# Fitting a minibinder to Corynebacterium phosphoribosylamine–glycine ligase

The binder covers a surface of phosphoribosylamine–glycine ligase, from Corynebacterium, formed mainly by a helix rich in acidic residues and the chain's C-terminal stretch. A 90-residue minibinder meets it with helices 2 and 4. All structures and outcomes here are computed predictions, untested by experiment.

Target: MSSVFTKIINGELPGRFIYRDDKVAAFLTIEPVAYGHTLVVPVEEVDKWTDIDQATWADMNDIAQQIGDGVIECFGSERAGYMIAGFEVPHAHIHIFPANDMSGYNLSTIMAADETDPAKMDDAAAKLRNFLGTDQNGYLP

Starting binder: GAFEEFLAEITQLARDGELTKYRFNKSVHFFIKRARRELANGTLSVEEHNAQSEEIVAKARELLEGSGFSEDEVENILDVLRRRRERAGR

Structure prediction before any mutation:
Amino acid sequence: MSSVFTKIINGELPGRFIYRDDKVAAFLTIEPVAYGHTLVVPVEEVDKWTDIDQATWADMNDIAQQIGDGVIECFGSERAGYMIAGFEVPHAHIHIFPANDMSGYNLSTIMAADETDPAKMDDAAAKLRNFLGTDQNGYLP
Amino acid sequence: GAFEEFLAEITQLARDGELTKYRFNKSVHFFIKRARRELANGTLSVEEHNAQSEEIVAKARELLEGSGFSEDEVENILDVLRRRRERAGR
Repeated sequence: MSSVFTKIINGELPGRFIYRDDKVAAFLTIEPVAYGHTLVVPVEEVDKWTDIDQATWADMNDIAQQIGDGVIECFGSERAGYMIAGFEVPHAHIHIFPANDMSGYNLSTIMAADETDPAKMDDAAAKLRNFLGTDQNGYLP
Repeated sequence: GAFEEFLAEITQLARDGELTKYRFNKSVHFFIKRARRELANGTLSVEEHNAQSEEIVAKARELLEGSGFSEDEVENILDVLRRRRERAGR
């Protein structure tokens, strides 16, 4: 059975993509700690990040670093948070989020999907795409 | 500085046959990050930053065209480069 992230990547479920190519996808989480909270994932469904192909892992981290710069610039946070947990969805994902303190590292601080403002989610995605130079589907031109 | 390093980097990628959309965009990202630091600390003036634009675009166009991108792809890539450089200006 494919993961929820694979379903987003394949277009079976909606996603607000920030970046995508044949190996890496990045899209907003629907349960963010702050607007701009992005998941960077391998297109290939790999459960544990320690099992990701080395070249794909490197590309994921290059994209994560660029998104980290983007969250600071677009949302004015002091830092970009970087975290991997991986206990709920068996598809490796890096959390990148605007952070001003340690609270964003506590996943109990997420906004539930019905607590987010869709307009703010759309705006956050648009800002990050513009920062990275990707189109509305996350692709480089 | 950042300008010379960027031109050297994309030139080398093109020579190695590795100047892809991904590699070019990554190079642009970190070039702009370095250029913003040079603008902020005064080692690069706004006048110098603006004067470099024509040379950067011309060189990038030459290398992208030589790397097998279509004319439409080149124009799209250069439009992104221009937008990101303009944003880096204050």

Every change is to the binder, and each variant is built on the running best and compared with it.

## Across helices 2 and 4

Is Y22->F + H29->Y + G89->P likely to strengthen binding? Y22 rests on target D59 and I63 and hydrogen-bonds to D62. H29 lies against target Q66, D69 and F131, hydrogen-bonding to D69. G89, in a loop, has no lasting contact.

Prediction: Yes, likely, and this becomes the running best. F22 keeps the packing without the D62 bond, while Y29 keeps the D69 bond and adds one to Q65's backbone. Binder N25, R83 and R84 also gain hydrogen bonds. Either new ring may fit better, but the credit can't be divided.

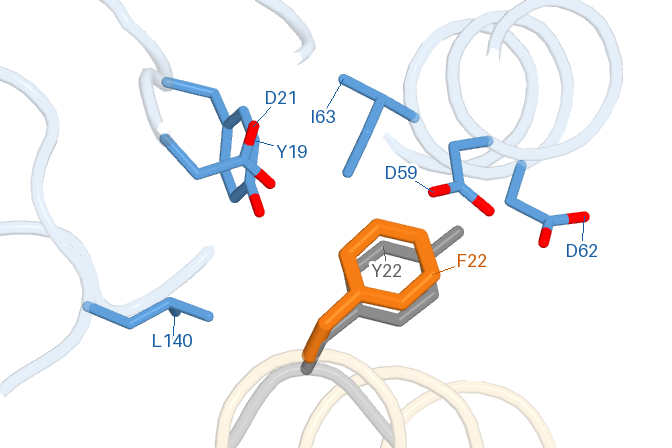
Y22->F near target D59, D62 and I63, with the old side chain gray, the new one orange and target residues blue. Dashes in these pictures mark polar contacts in a single prediction; the text counts only contacts that most of the models share.

How does R36->S + I77->M + R84->K look for binding? R36 forms a salt bridge with target E73, and I77 grazes P141. R84 hydrogen-bonds to target Q66 and the backbones of F131 and L132.

Prediction: Poor; binding deteriorates. S36 loses the bridge, M77 still only grazes, and K84 keeps just the L132 bond. Binder K21 also leaves P141. The lost polar contacts plausibly contribute.

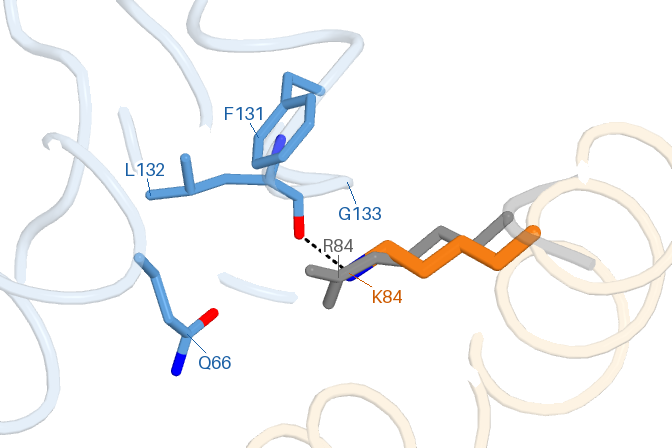
R84->K near target Q66, F131 and L132.

Does N25->L + K33->R + R83->H strengthen the binder's hold? N25 hydrogen-bonds to target Q66 and lies against L140, K33 pairs with D69, and R83 hydrogen-bonds to N130.

Prediction: No, binding gets much weaker. No reliable bound arrangement emerges. Leucine cannot supply N25's hydrogen bond and histidine lacks arginine's reach, but any of the changes could be responsible.

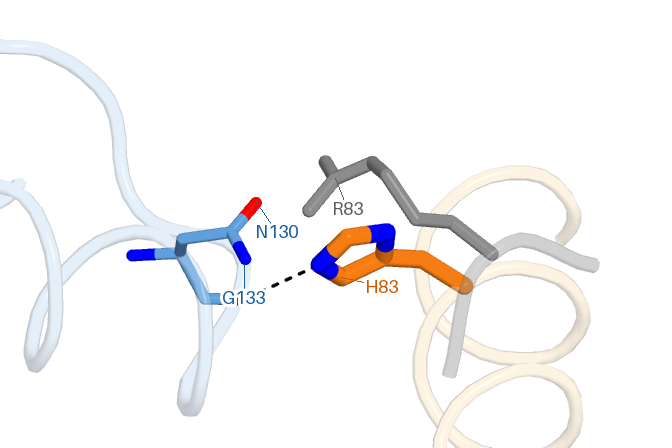
R83->H near target N130 and G133.

Does K33->Q + R87->Q give better affinity than the running best? K33 and R87 form salt bridges with target D69 and E73, respectively, and R87 also touches F131.

Prediction: No, far poorer affinity. The binder's placement becomes uncertain. Removing positive charge opposite the acidic helix is a plausible cause.

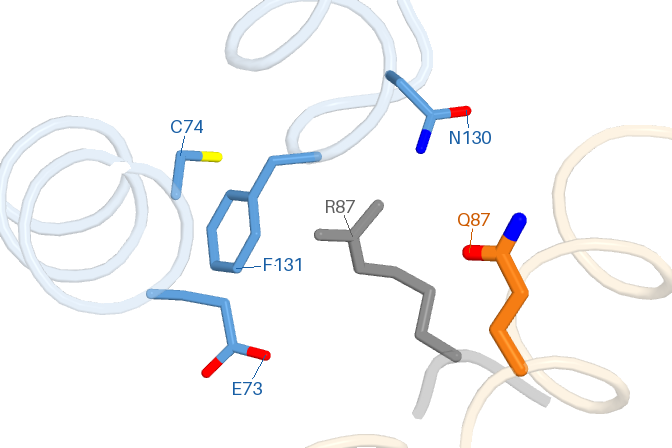
R87->Q near target E73 and F131.

## Around the target's acidic helix and C-terminal stretch

Is S27->A + F30->L likely to improve binding? Both sit on helix 2, where S27 has no lasting target contact and F30 leans on target Q65.

Prediction: Yes, by a large margin, making this the running best. Neither new residue touches the target steadily, but binder N25 gains a bond to L132's backbone and I77 settles onto P141. Helix-friendly alanine or the smaller leucine may help the binder seat itself.

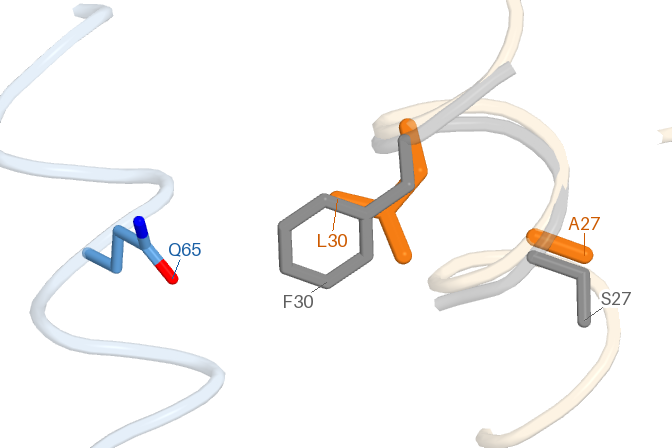
S27->A + F30->L, with target Q65.

How does Y29->H + R84->E look for binding? Y29 covers target Q65, Q66 and D69, hydrogen-bonding to D69. R84 bonds to the backbones of target F131 and L132.

Prediction: Very poor; binding deteriorates sharply. There is no trustworthy pose to inspect. Glutamate cannot donate hydrogen bonds to backbone carbonyls, and the smaller ring at 29 may add to the cost.

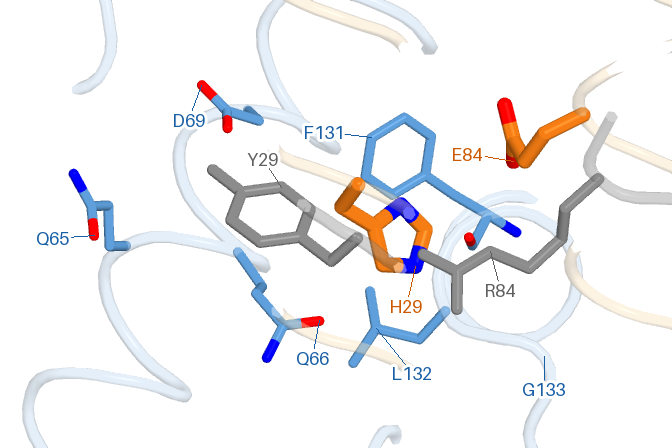
Y29->H + R84->E, with target Q65, Q66, D69, F131 and L132.

Does R84->N alone tighten the binder's hold? Besides its backbone bonds, R84 nestles against target L132.

Prediction: No, binding gets much weaker. N84 only brushes N130 and F131, and binder N25 loses its L132 bond. Asparagine can donate hydrogen bonds but is probably too short here.

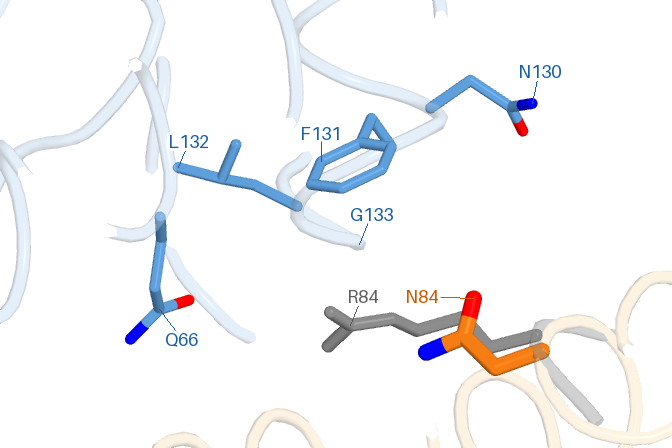
R84->N near target N130, F131 and L132.

Does K33->A + I77->F + R84->V give better affinity? K33 pairs with target D69, I77 rests on P141, and R84 holds the F131 and L132 backbones.

Prediction: No, far poorer affinity. The binder adopts a different pose, with none of the new residues in steady contact. Disturbing both helices together probably costs it its original seat.

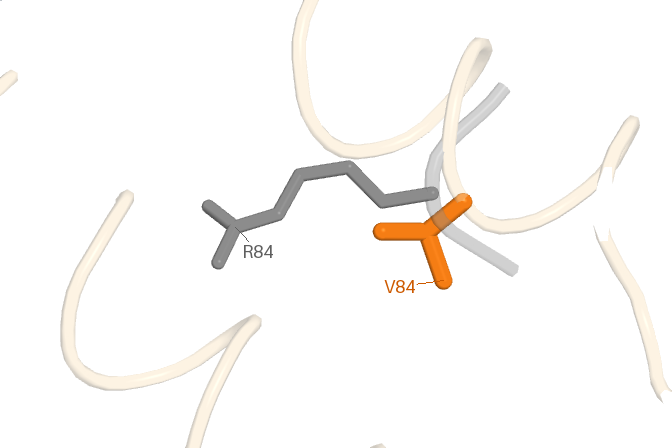
R84->V, with the old binder laid onto the new pose and no target residue near enough to draw.

## Helix 2's rings and the charges facing D69 and E73

Is F22->Y likely to strengthen binding? F22 sits against target Y19, D59 and I63.

Prediction: No, it probably weakens it greatly. Y22 regains the D62 hydrogen bond but loses packing with Y19 and I63. The hydroxyl seems to draw the ring away from more valuable nonpolar partners.

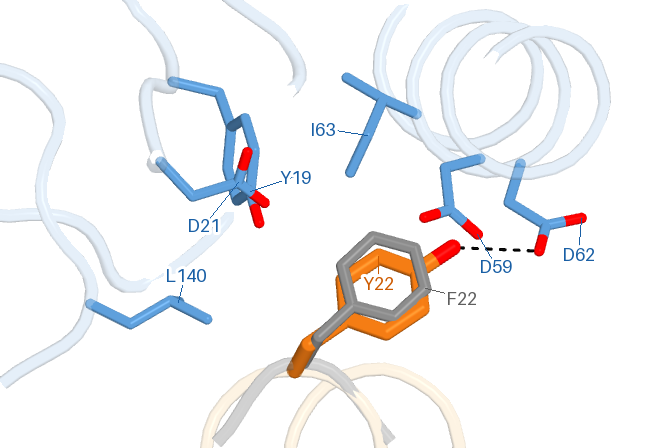
F22->Y near target Y19, D59, D62 and I63.

How does F22->W + K33->L + R36->L look for binding? F22 occupies that same patch, while K33 and R36 pair with target D69 and E73.

Prediction: Very poor; binding falls off steeply. No dependable pose is found. Leucines cannot form salt bridges and tryptophan may be too bulky, though these effects aren't separated.

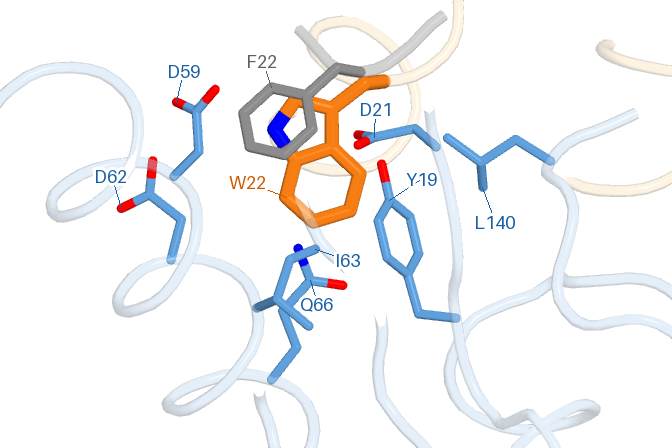
F22->W laid onto the running best's pose, near target Y19, D59 and I63.

Does R87->K strengthen the binder's hold? R87, on helix 4, forms a salt bridge with target E73.

Prediction: No, binding stays roughly where it was, and R87 is kept. K87 loses the bridge and only skims N130 and F131. That bridge appears dispensable, at least while the positive charge remains.

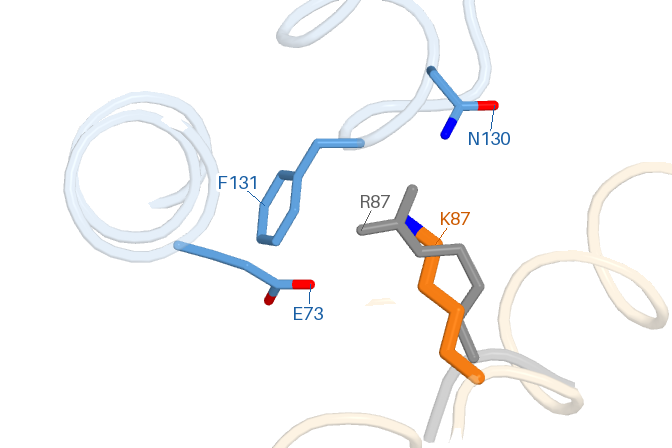
R87->K near target E73, N130 and F131.

Does K33->Y + I77->M give better affinity than the running best? K33 pairs with target D69, and I77 rests on P141.

Prediction: No, far poorer affinity. The binder has no convincing placement. Losing the charge opposite D69 is a reasonable suspect, but methionine may contribute.

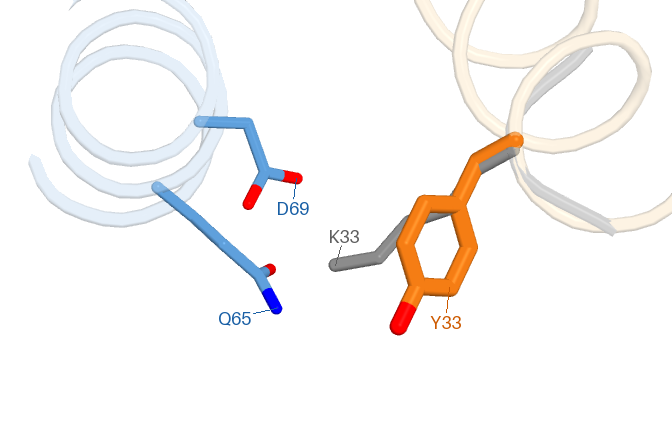
K33->Y laid onto the running best's pose, near target Q65 and D69.

## In and around the L132–P141 region

Is R85->L likely to strengthen binding? R85, on helix 4, has no lasting target contact.

Prediction: Yes, likely, so it becomes the running best. L85 makes no steady contact either. Binder N25 loses its L132 bond, and R84 loses its F131 bond and L132 packing. The contacts don't explain the gain.

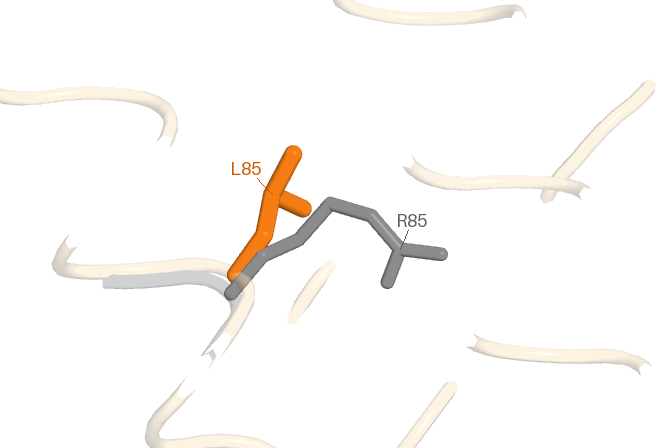
R85->L, with no target residue near enough to draw.

How does N25->R look for binding? N25 hydrogen-bonds to target Q66 and lies against L140.

Prediction: Very poor; binding deteriorates markedly. R25 keeps L140 but loses Q66. Although binder K21 gains a bond to L140's backbone, I77 and V80 leave P141, and R84 loses its L132 bond. The long side chain may push helix 4 away.

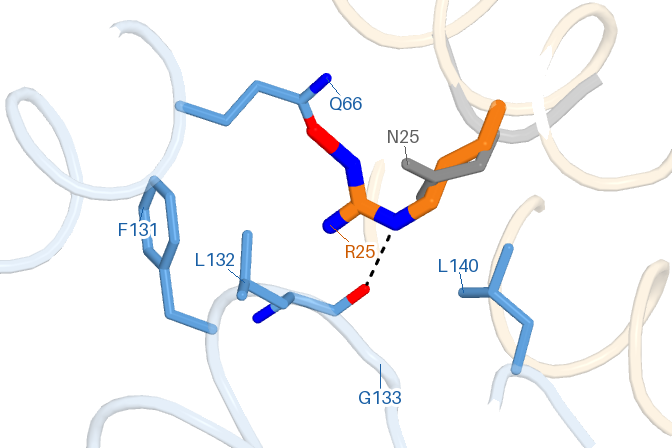
N25->R near target Q66, L132 and L140.

Does V80->W strengthen the binder's hold? V80, on helix 4, fits against target G133 and P141.

Prediction: No, binding gets much weaker. W80 adds L140 packing and bonds to the L132 and G133 backbones, but binder K21 loses its L140 packing and I77 leaves P141. The large ring probably displaces its neighbors.

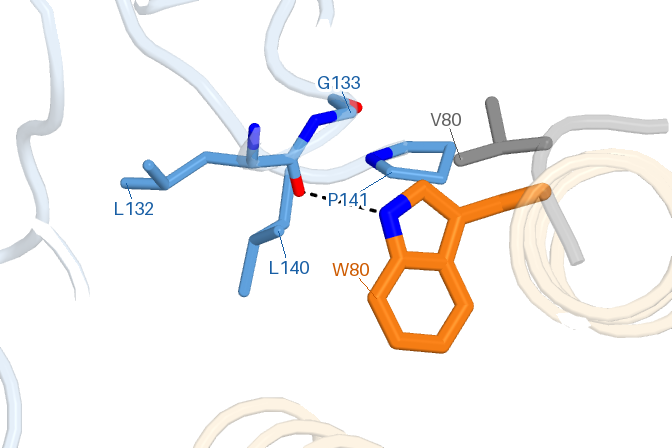
V80->W near target L132, G133, L140 and P141.

Does V80->N give better affinity than the running best? Valine offers target G133 and P141 a compact nonpolar surface.

Prediction: No, poorer affinity. N80 keeps that packing and adds a bond to G133's backbone, which may not repay the cost of stripping water from a polar amide.

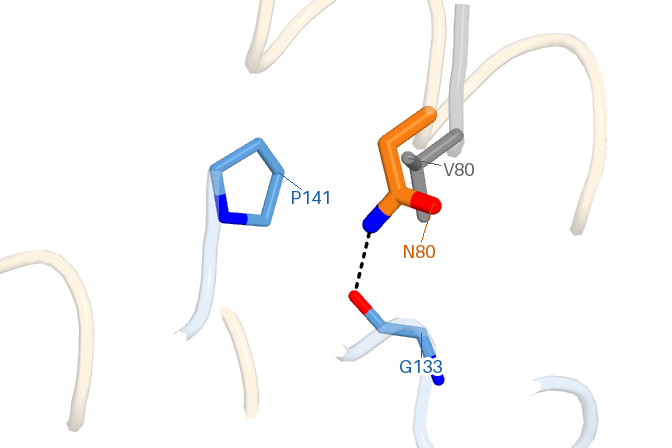
V80->N near target G133 and P141.

## The whole interface

The best design overall carries Y22->F + S27->A + H29->Y + F30->L + R85->L + G89->P. It is predicted to bind far better than the start, with a confidently modelled interface.

Final binder: GAFEEFLAEITQLARDGELTKFRFNKAVYLFIKRARRELANGTLSVEEHNAQSEEIVAKARELLEGSGFSEDEVENILDVLRRRLERAPR

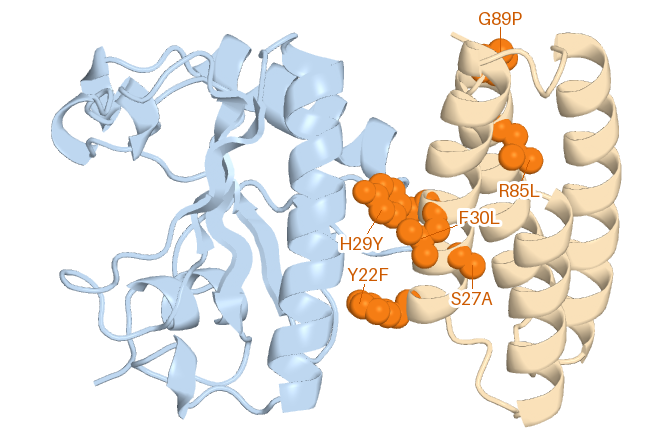
The final complex, target pale blue and binder pale orange, with side chains that differ from the start as orange spheres.

On binder helix 2, the predictions favor phenylalanine at 22 against target Y19 and I63, and a small hydrogen-bonding asparagine at 25 for Q66. Y29 covers target Q65, Q66 and D69, while positive K26, K33 and R36 meet D62, D69 and E73. Support for these four is less direct, since K26 is never varied and the others change only in combinations.

At the target's C-terminal stretch, the predictions favor a long hydrogen-bond donor, arginine, at binder 84 for L132's backbone. They also favor compact, nonpolar valine at 80, joined on P141 by binder K21 and I77. Position 87 tolerates lysine, and away from the contacts, L85 and the A27 and L30 pair are preferred.

The changes to avoid, on these predictions, are a hydroxyl at 22, a long side chain at 25, a bulky or polar one at 80, a short one at 84, and stripping positive charge opposite the acidic helix.